The target is a transcriptional regulator of the BadM/Rrf2 family, from Spirochaetales. Its site is a patch of helices and adjoining loops where lysines lie among tyrosines and polar side chains, and a minibinder of 71 residues meets it with two helices.

Target sequence: MLKISTKGQYALLLMTDLAEQDPSKYVALKILSHRHNLSIKYAEQILMQLSKTGLVVGLRGNNGGYRLAKTPDQYTAGEILRAMEGNLSPKGVSEGNTVSSVGNDAFWQGFDEAVNHYVDSITLEQIAEKNREFNGFDYVI

Starting binder: HLTPLEREAIRLRGDIRVMKRKLARARRLLAAARRDGSAMAAKYAFFVEGLEDQLQFLKDELQKTLDKMAQ

Predicted structure:
Amino acid sequence: MLKISTKGQYALLLMTDLAEQDPSKYVALKILSHRHNLSIKYAEQILMQLSKTGLVVGLRGNNGGYRLAKTPDQYTAGEILRAMEGNLSPKGVSEGNTVSSVGNDAFWQGFDEAVNHYVDSITLEQIAEKNREFNGFDYVI
Amino acid sequence: HLTPLEREAIRLRGDIRVMKRKLARARRLLAAARRDGSAMAAKYAFFVEGLEDQLQFLKDELQKTLDKMAQ
Repeated sequence: MLKISTKGQYALLLMTDLAEQDPSKYVALKILSHRHNLSIKYAEQILMQLSKTGLVVGLRGNNGGYRLAKTPDQYTAGEILRAMEGNLSPKGVSEGNTVSSVGNDAFWQGFDEAVNHYVDSITLEQIAEKNREFNGFDYVI
Repeated sequence: HLTPLEREAIRLRGDIRVMKRKLARARRLLAAARRDGSAMAAKYAFFVEGLEDQLQFLKDELQKTLDKMAQ
């Protein structure tokens, strides 16, 4: 089964947060980390990785901050997840323990293709719009 | 007076203590949700995994800081 790492899931949450903000403003690292109950260093690790791959723009100096590099409709969920995960493709059966089943390999390849198709069909704008429709928070813990 | 590396290590130790307390609480919530068959179990499981990953990251950062102090 494909598993998206916790870093990948938080990357999507942080990108969604930025998509809900004024695109002309940098959001301070402290603000982003506090909103998502992350340690500052952990949030910084994720945001630096997103910056390294060109998905966000960082501002160095006092109260460093981040903003999106492009408009929310220009991102897919897939490219955000891949920035943290690398390849979302699978540890398919062909990776090494049941190579004897061509039919099973084909099934898992199809599954992985379906997963990648889905994440590439969902834009960051669509995710942010869902939040605006509900206009609420779900941070109970 | 503390050096910058010493201050960083103290801050990391504090962050680790906070993460450990959060993790203990989250694990209790997850265990209760699983016993009750609650739909919340998946949400708590994600939260526990996030705290575990953060804790490991902070421990690694502390070790890097301690290694630098030994040089």

Every structure and every effect on binding described here is computed, and none has been measured.

At the start, the binder's second helix makes most of the contacts. F46 lies against target Q9 and Y10, E49 pairs with target K3, and D53 pairs with target K7 while hydrogen bonding to Y42. Binder Q54 reaches the target backbone at S39, F57 rests among target K41, Y42 and Q45, and E61 leans on K41. From the first helix, E8 forms a salt bridge with that same lysine, L12 touches it, and R11 sits nearby. Each variant is compared with the template, the best design so far, and its swaps are kept only if it ranks higher.

The first variant, E49->D + E61->R, is less likely to bind, by the model. It has no reliable pose, so the explanation must come from the old contacts. The shorter aspartate may struggle to reach target K3, and arginine at 61 would put positive charge beside target K41. Either could account for the loss.

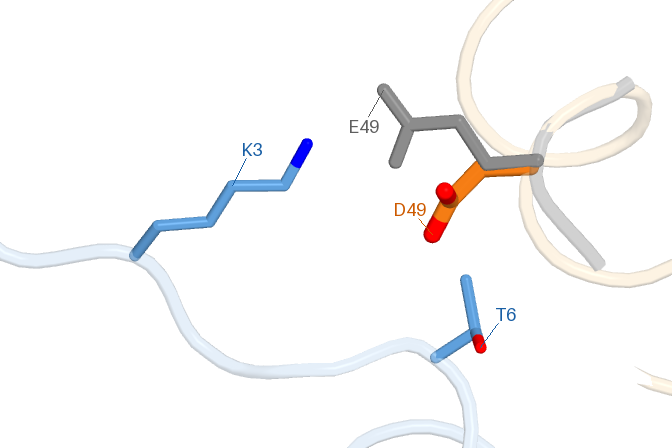
E49->D is laid onto the template's pose near target K3 and T6, with the old side chain gray, the new one orange and target residues blue. These views use one predicted model apiece and draw its polar contacts as dashes; the discussion ignores those that don't recur across predictions.

With L29->Y + F57->I, predicted binding becomes far less likely. L29, on the first helix, has no lasting contact with the target, whereas F57 lies against target K41, Y42 and Q45. The model cannot place this variant with confidence. Losing the flat ring is the natural suspect, though the tyrosine may contribute.

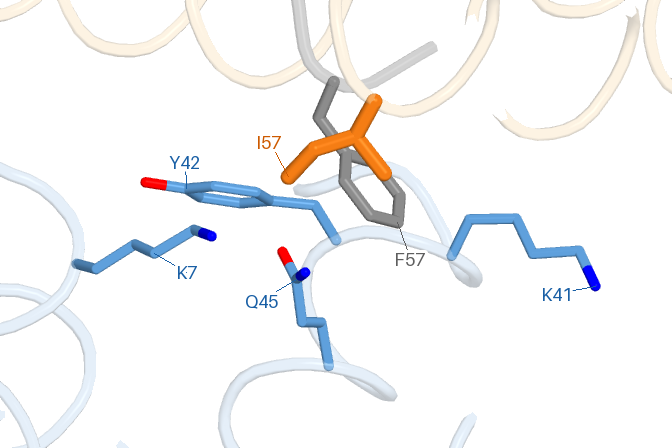
F57->I is shown with target K7, K41, Y42 and Q45.

F46->L + L51->F makes the design more likely to bind, by the model. Leucine at 46 gives up the packing against target Y10 and only grazes Q9, while phenylalanine at 51 reaches target N37, in a loop the old leucine did not steadily touch. The larger ring plausibly gains more than position 46 loses, but neither swap is tested alone. Both enter the template.

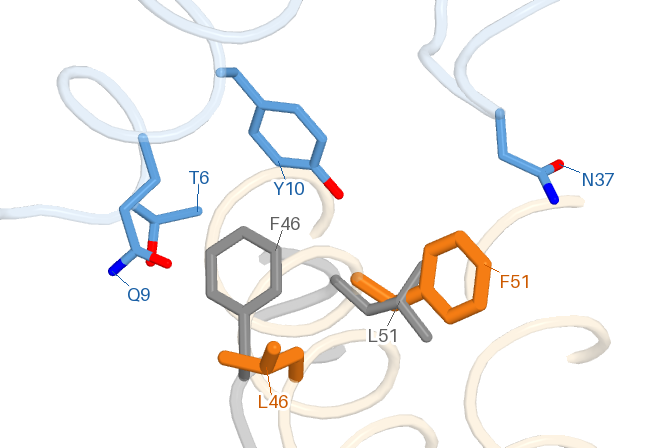
F46->L and L51->F appear with target T6, Q9, Y10 and N37.

The model rates F57->I + E61->H far less likely to bind. Both original side chains rest against target K41, and no dependable pose remains once they change. Isoleucine is hydrophobic too, but it branches close to the backbone and probably cannot cover target Y42 and Q45 as a ring does. The histidine's share is unknown.

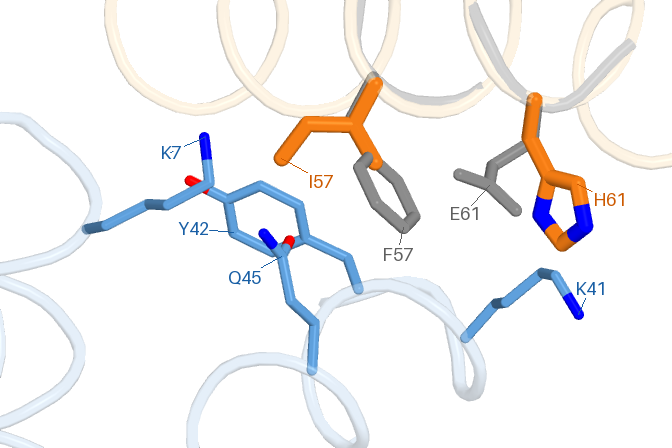
F57->I and E61->H are laid onto the template's pose beside target K7, K41, Y42 and Q45.

On its own, F57->W leaves the design less likely to bind in the model. Tryptophan keeps the contacts with target K41, Y42 and Q45 and also reaches K7. However, binder D53 loses its salt bridge to K7 and its packing against Y42, and binder E61 comes off K41. The bigger ring seems to fit at its neighbours' expense.

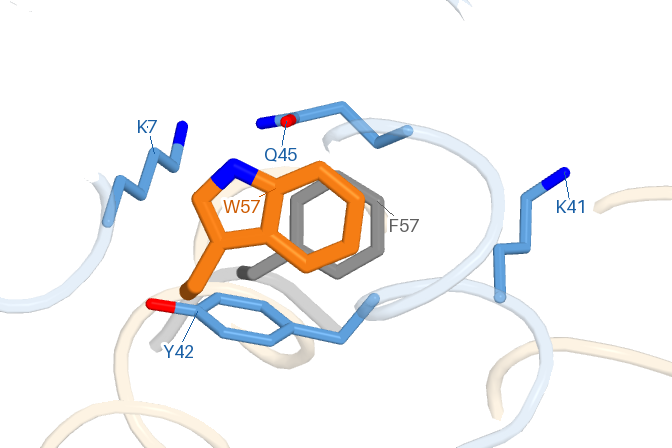
F57->W is shown among target K7, K41, Y42 and Q45.

For A31->R + F57->H, binding is computed to be far less likely. A31 has no regular contact with the target, and the variant's placement is uncertain. Histidine keeps a ring at 57, but a smaller, more polar one, which may suit target Y42 and the hydrocarbon stem of K41 poorly. An effect of the added arginine cannot be excluded.

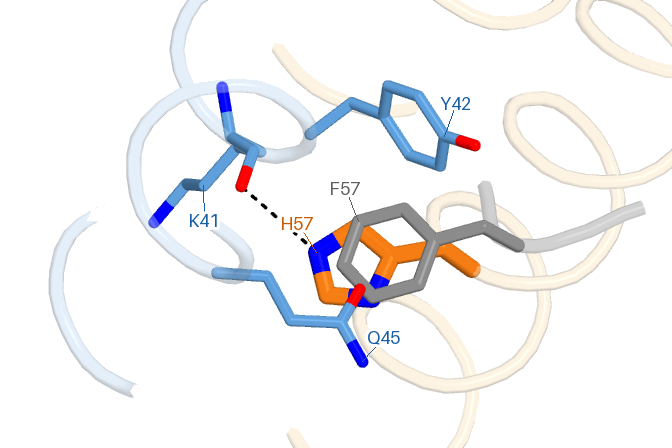
F57->H appears beside target K41, Y42 and Q45.

E8->R + L46->K comes out of the model far less likely to bind. In the template, E8 forms a salt bridge with target K41 and L46 just brushes target Q9. The variant finds no convincing pose. Both swaps add positive charge facing a site rich in lysine, so repulsion is a reasonable reading.

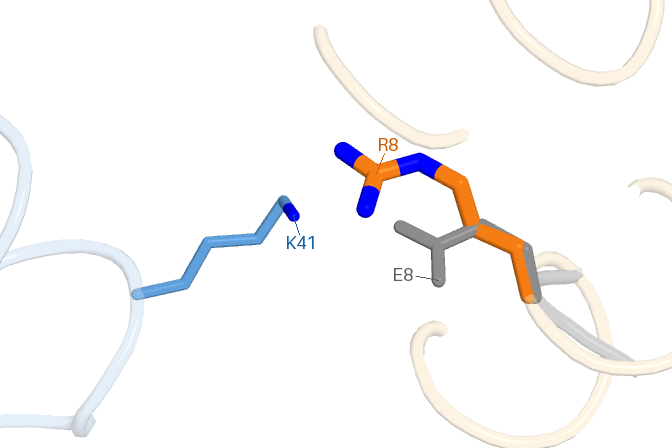
E8->R is laid onto the template's pose next to target K41.

The single swap L58->K makes predicted binding far less likely. Leucine sits against target S39, and with lysine there the model cannot settle the complex. A long, positive side chain may be hard to accommodate against this loop, only two residues along from target K41.

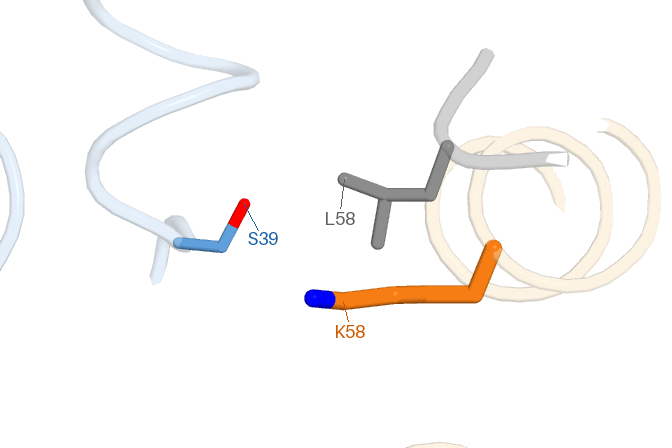
L58->K is shown with target S39.

By the model, E49->A + Q54->L is far less likely to bind. E49 pairs with target K3, while Q54 hydrogen bonds to the backbone of target N37 and S39 and lies against L38 and Y42. Alanine cannot make the salt bridge, and leucine has no amide to offer the backbone. No trustworthy pose emerges, and the two losses cannot be weighed separately.

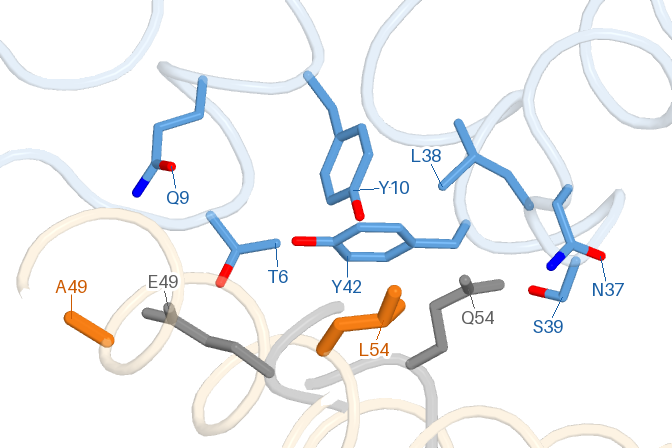
Q54->L and E49->A appear with target T6, Q9, Y10, N37, L38, S39 and Y42.

Combining E8->D + D53->K gives a variant the model finds far less likely to bind. Its pose is unresolved, but the template suggests a cause. D53 nestles against target T6 and Y42, hydrogen bonds to that tyrosine and pairs with K7, so a lysine here would face a like charge. The swap at 8 is milder, shortening a partner of target K41 while keeping its charge.

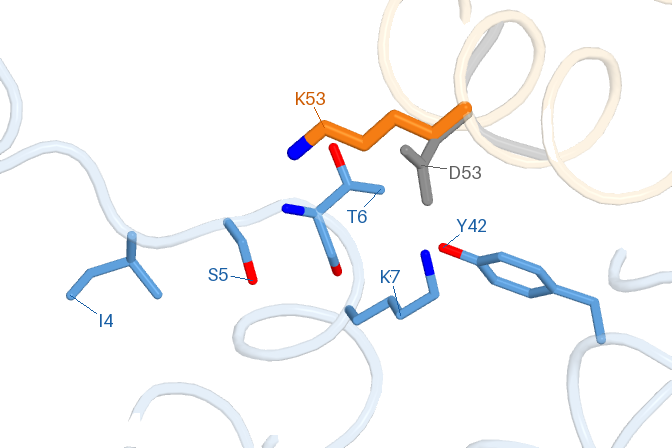
D53->K is laid onto the template's pose among target I4, S5, T6, K7 and Y42.

With L12->F + F51->D, the modelled chance of binding falls steeply. L12 only skims target K41, F51 covers target N37, and the variant has no well-defined placement. Aspartate would remove the ring's packing at 51, while phenylalanine might crowd the space around 12.

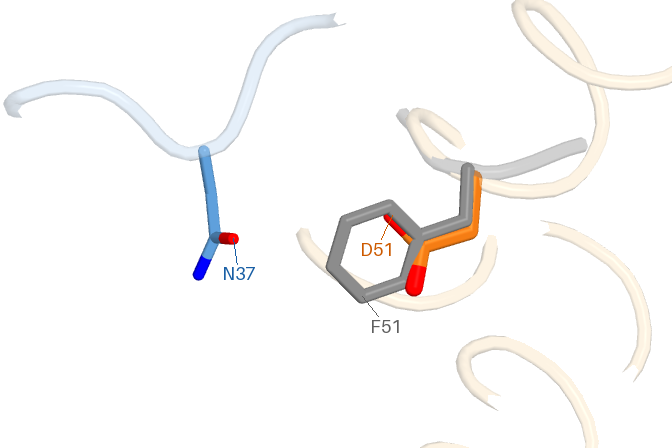
F51->D is laid onto the template's pose beside target N37.

R11->E is more likely to bind, by the model, and becomes the template. The contacts do not explain this: neither side chain at 11 holds steadily to the target, and binder E61 loses its packing against K41. Longer-range electrostatics may be responsible, since R11 lay near target K41 in the starting design and glutamate would turn repulsion into attraction.

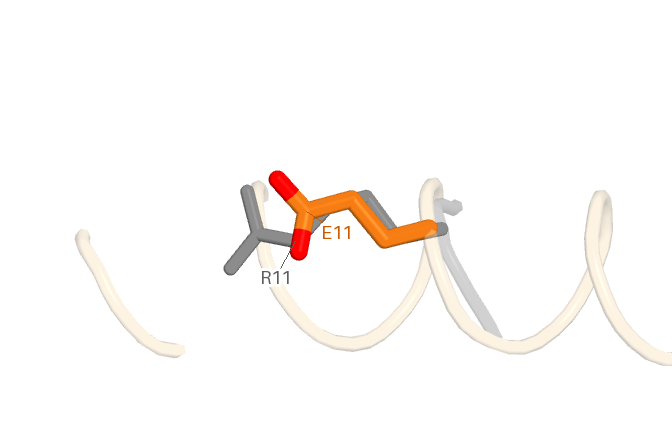
R11->E is shown with no target residue close enough to draw.

After F57->N, the design is predicted to be far less likely to bind. The ring that lay against target K41, Y42 and Q45 gives way to a small polar amide, and no reliable pose survives. Because this swap stands alone, it shows that the prediction depends heavily on position 57, probably through its broad nonpolar surface.

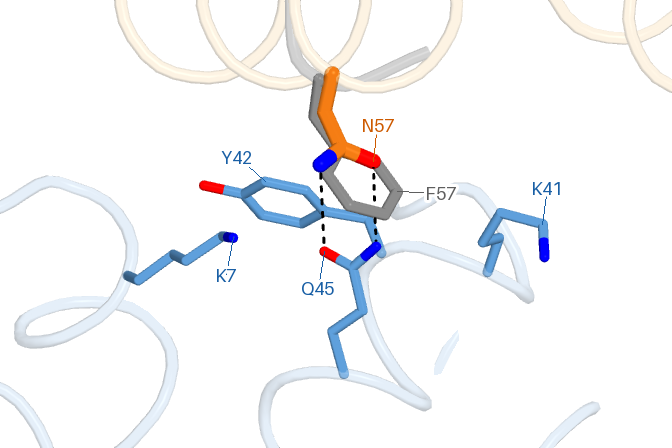
F57->N appears with target K7, K41, Y42 and Q45.

The model judges F47->W + Q54->L far less likely to bind. F47 rests on target Y139 and I141, where tryptophan could be too bulky, and leucine at 54 again removes the hydrogen bonds to the target backbone. Both variants carrying Q54->L lack a firm pose, which points to the glutamine, although each includes a second swap.

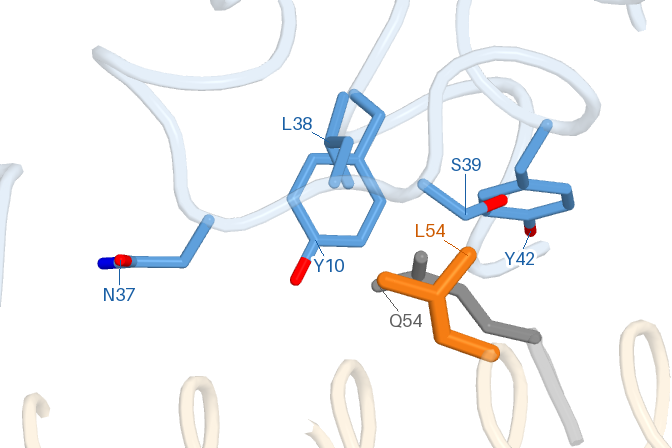
Q54->L is shown with target Y10, N37, L38, S39 and Y42.

E8->W + K43->Y lowers the computed likelihood of binding. Tryptophan lies against target K41, which E8 only grazes in this template, and tyrosine at 43 meets target Y139 as the lysine did. Binder E11 and D15 even gain salt bridges to K41. These contacts leave the decline unexplained, a reminder that a busier interface need not rank higher.

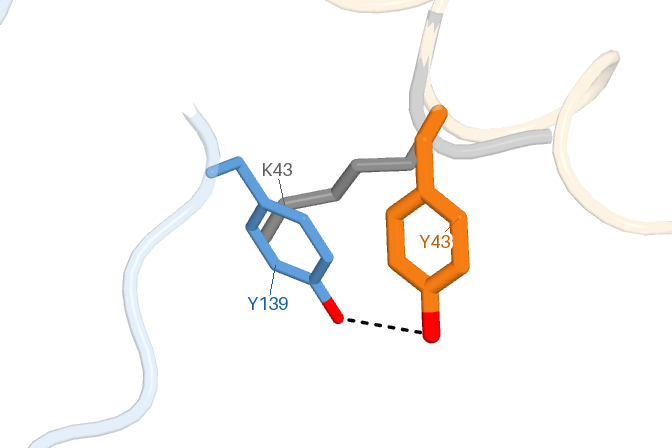
K43->Y appears beside target Y139.

With D15->R alone, binding is far less likely, by the model. D15 makes only glancing contact with target K41, yet the arginine variant cannot be placed confidently. Charge reversal near that lysine is the likeliest cause, perhaps compounded by the extra bulk.

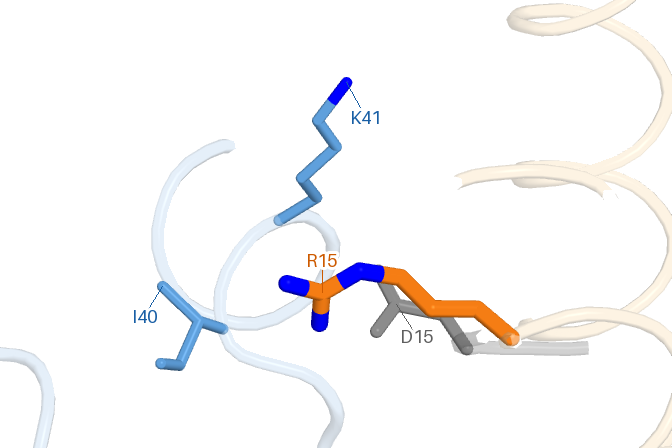
D15->R is shown with target I40 and K41.

E8->D + L58->S yields a design more likely to bind, according to the model, and both swaps are kept. D8 forms a salt bridge with target K41, while S58 gives up the leucine's contact with target S39. Binder E11 now lies against K41 and pairs with its charge, and D15 settles against S39. The smaller side chains may let the first helix approach more closely, though their separate roles are unknown.

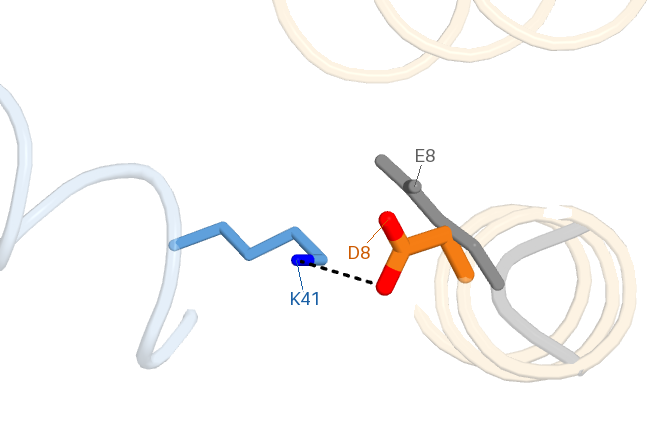
E8->D appears next to target K41.

That variant is the best overall, and by the model it is far more likely to bind than the start. It carries E8->D + R11->E + F46->L + L51->F + L58->S.

Final binder: HLTPLERDAIELRGDIRVMKRKLARARRLLAAARRDGSAMAAKYALFVEGFEDQLQFSKDELQKTLDKMAQ

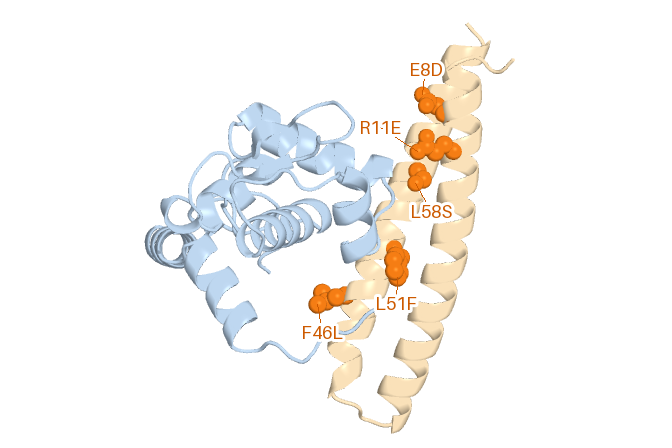
The final complex is shown with the target pale blue, the binder pale orange and the side chains that differ from the start as orange spheres.

The predictions favor a binder that surrounds a closely fitted core with acidic side chains. The core is on the second helix: phenylalanine at 57 against target K41, Y42 and Q45, glutamine at 54 bonding to the backbone of target N37 and S39, and aspartate at 53 engaging target K7 and Y42. The evidence is firmest at 57, where both a larger ring and a small polar group rank lower as single swaps. Support for 53 and 54 comes from their contacts and from paired swaps.

Around that core, the favored design offers acids at 8 and 11 to target K41, keeps another nearby at 15, and meets target K3 with glutamate at 49. Phenylalanines at 47 and 51 cover target I141, with 51 also reaching N37, and position 58 can be as small as serine, at least alongside D8. The predictions argue against resizing the ring at 57, removing the hydrogen bonding at 54, and placing positive charge near the target's lysines, most clearly at binder positions 11, 15 and 58.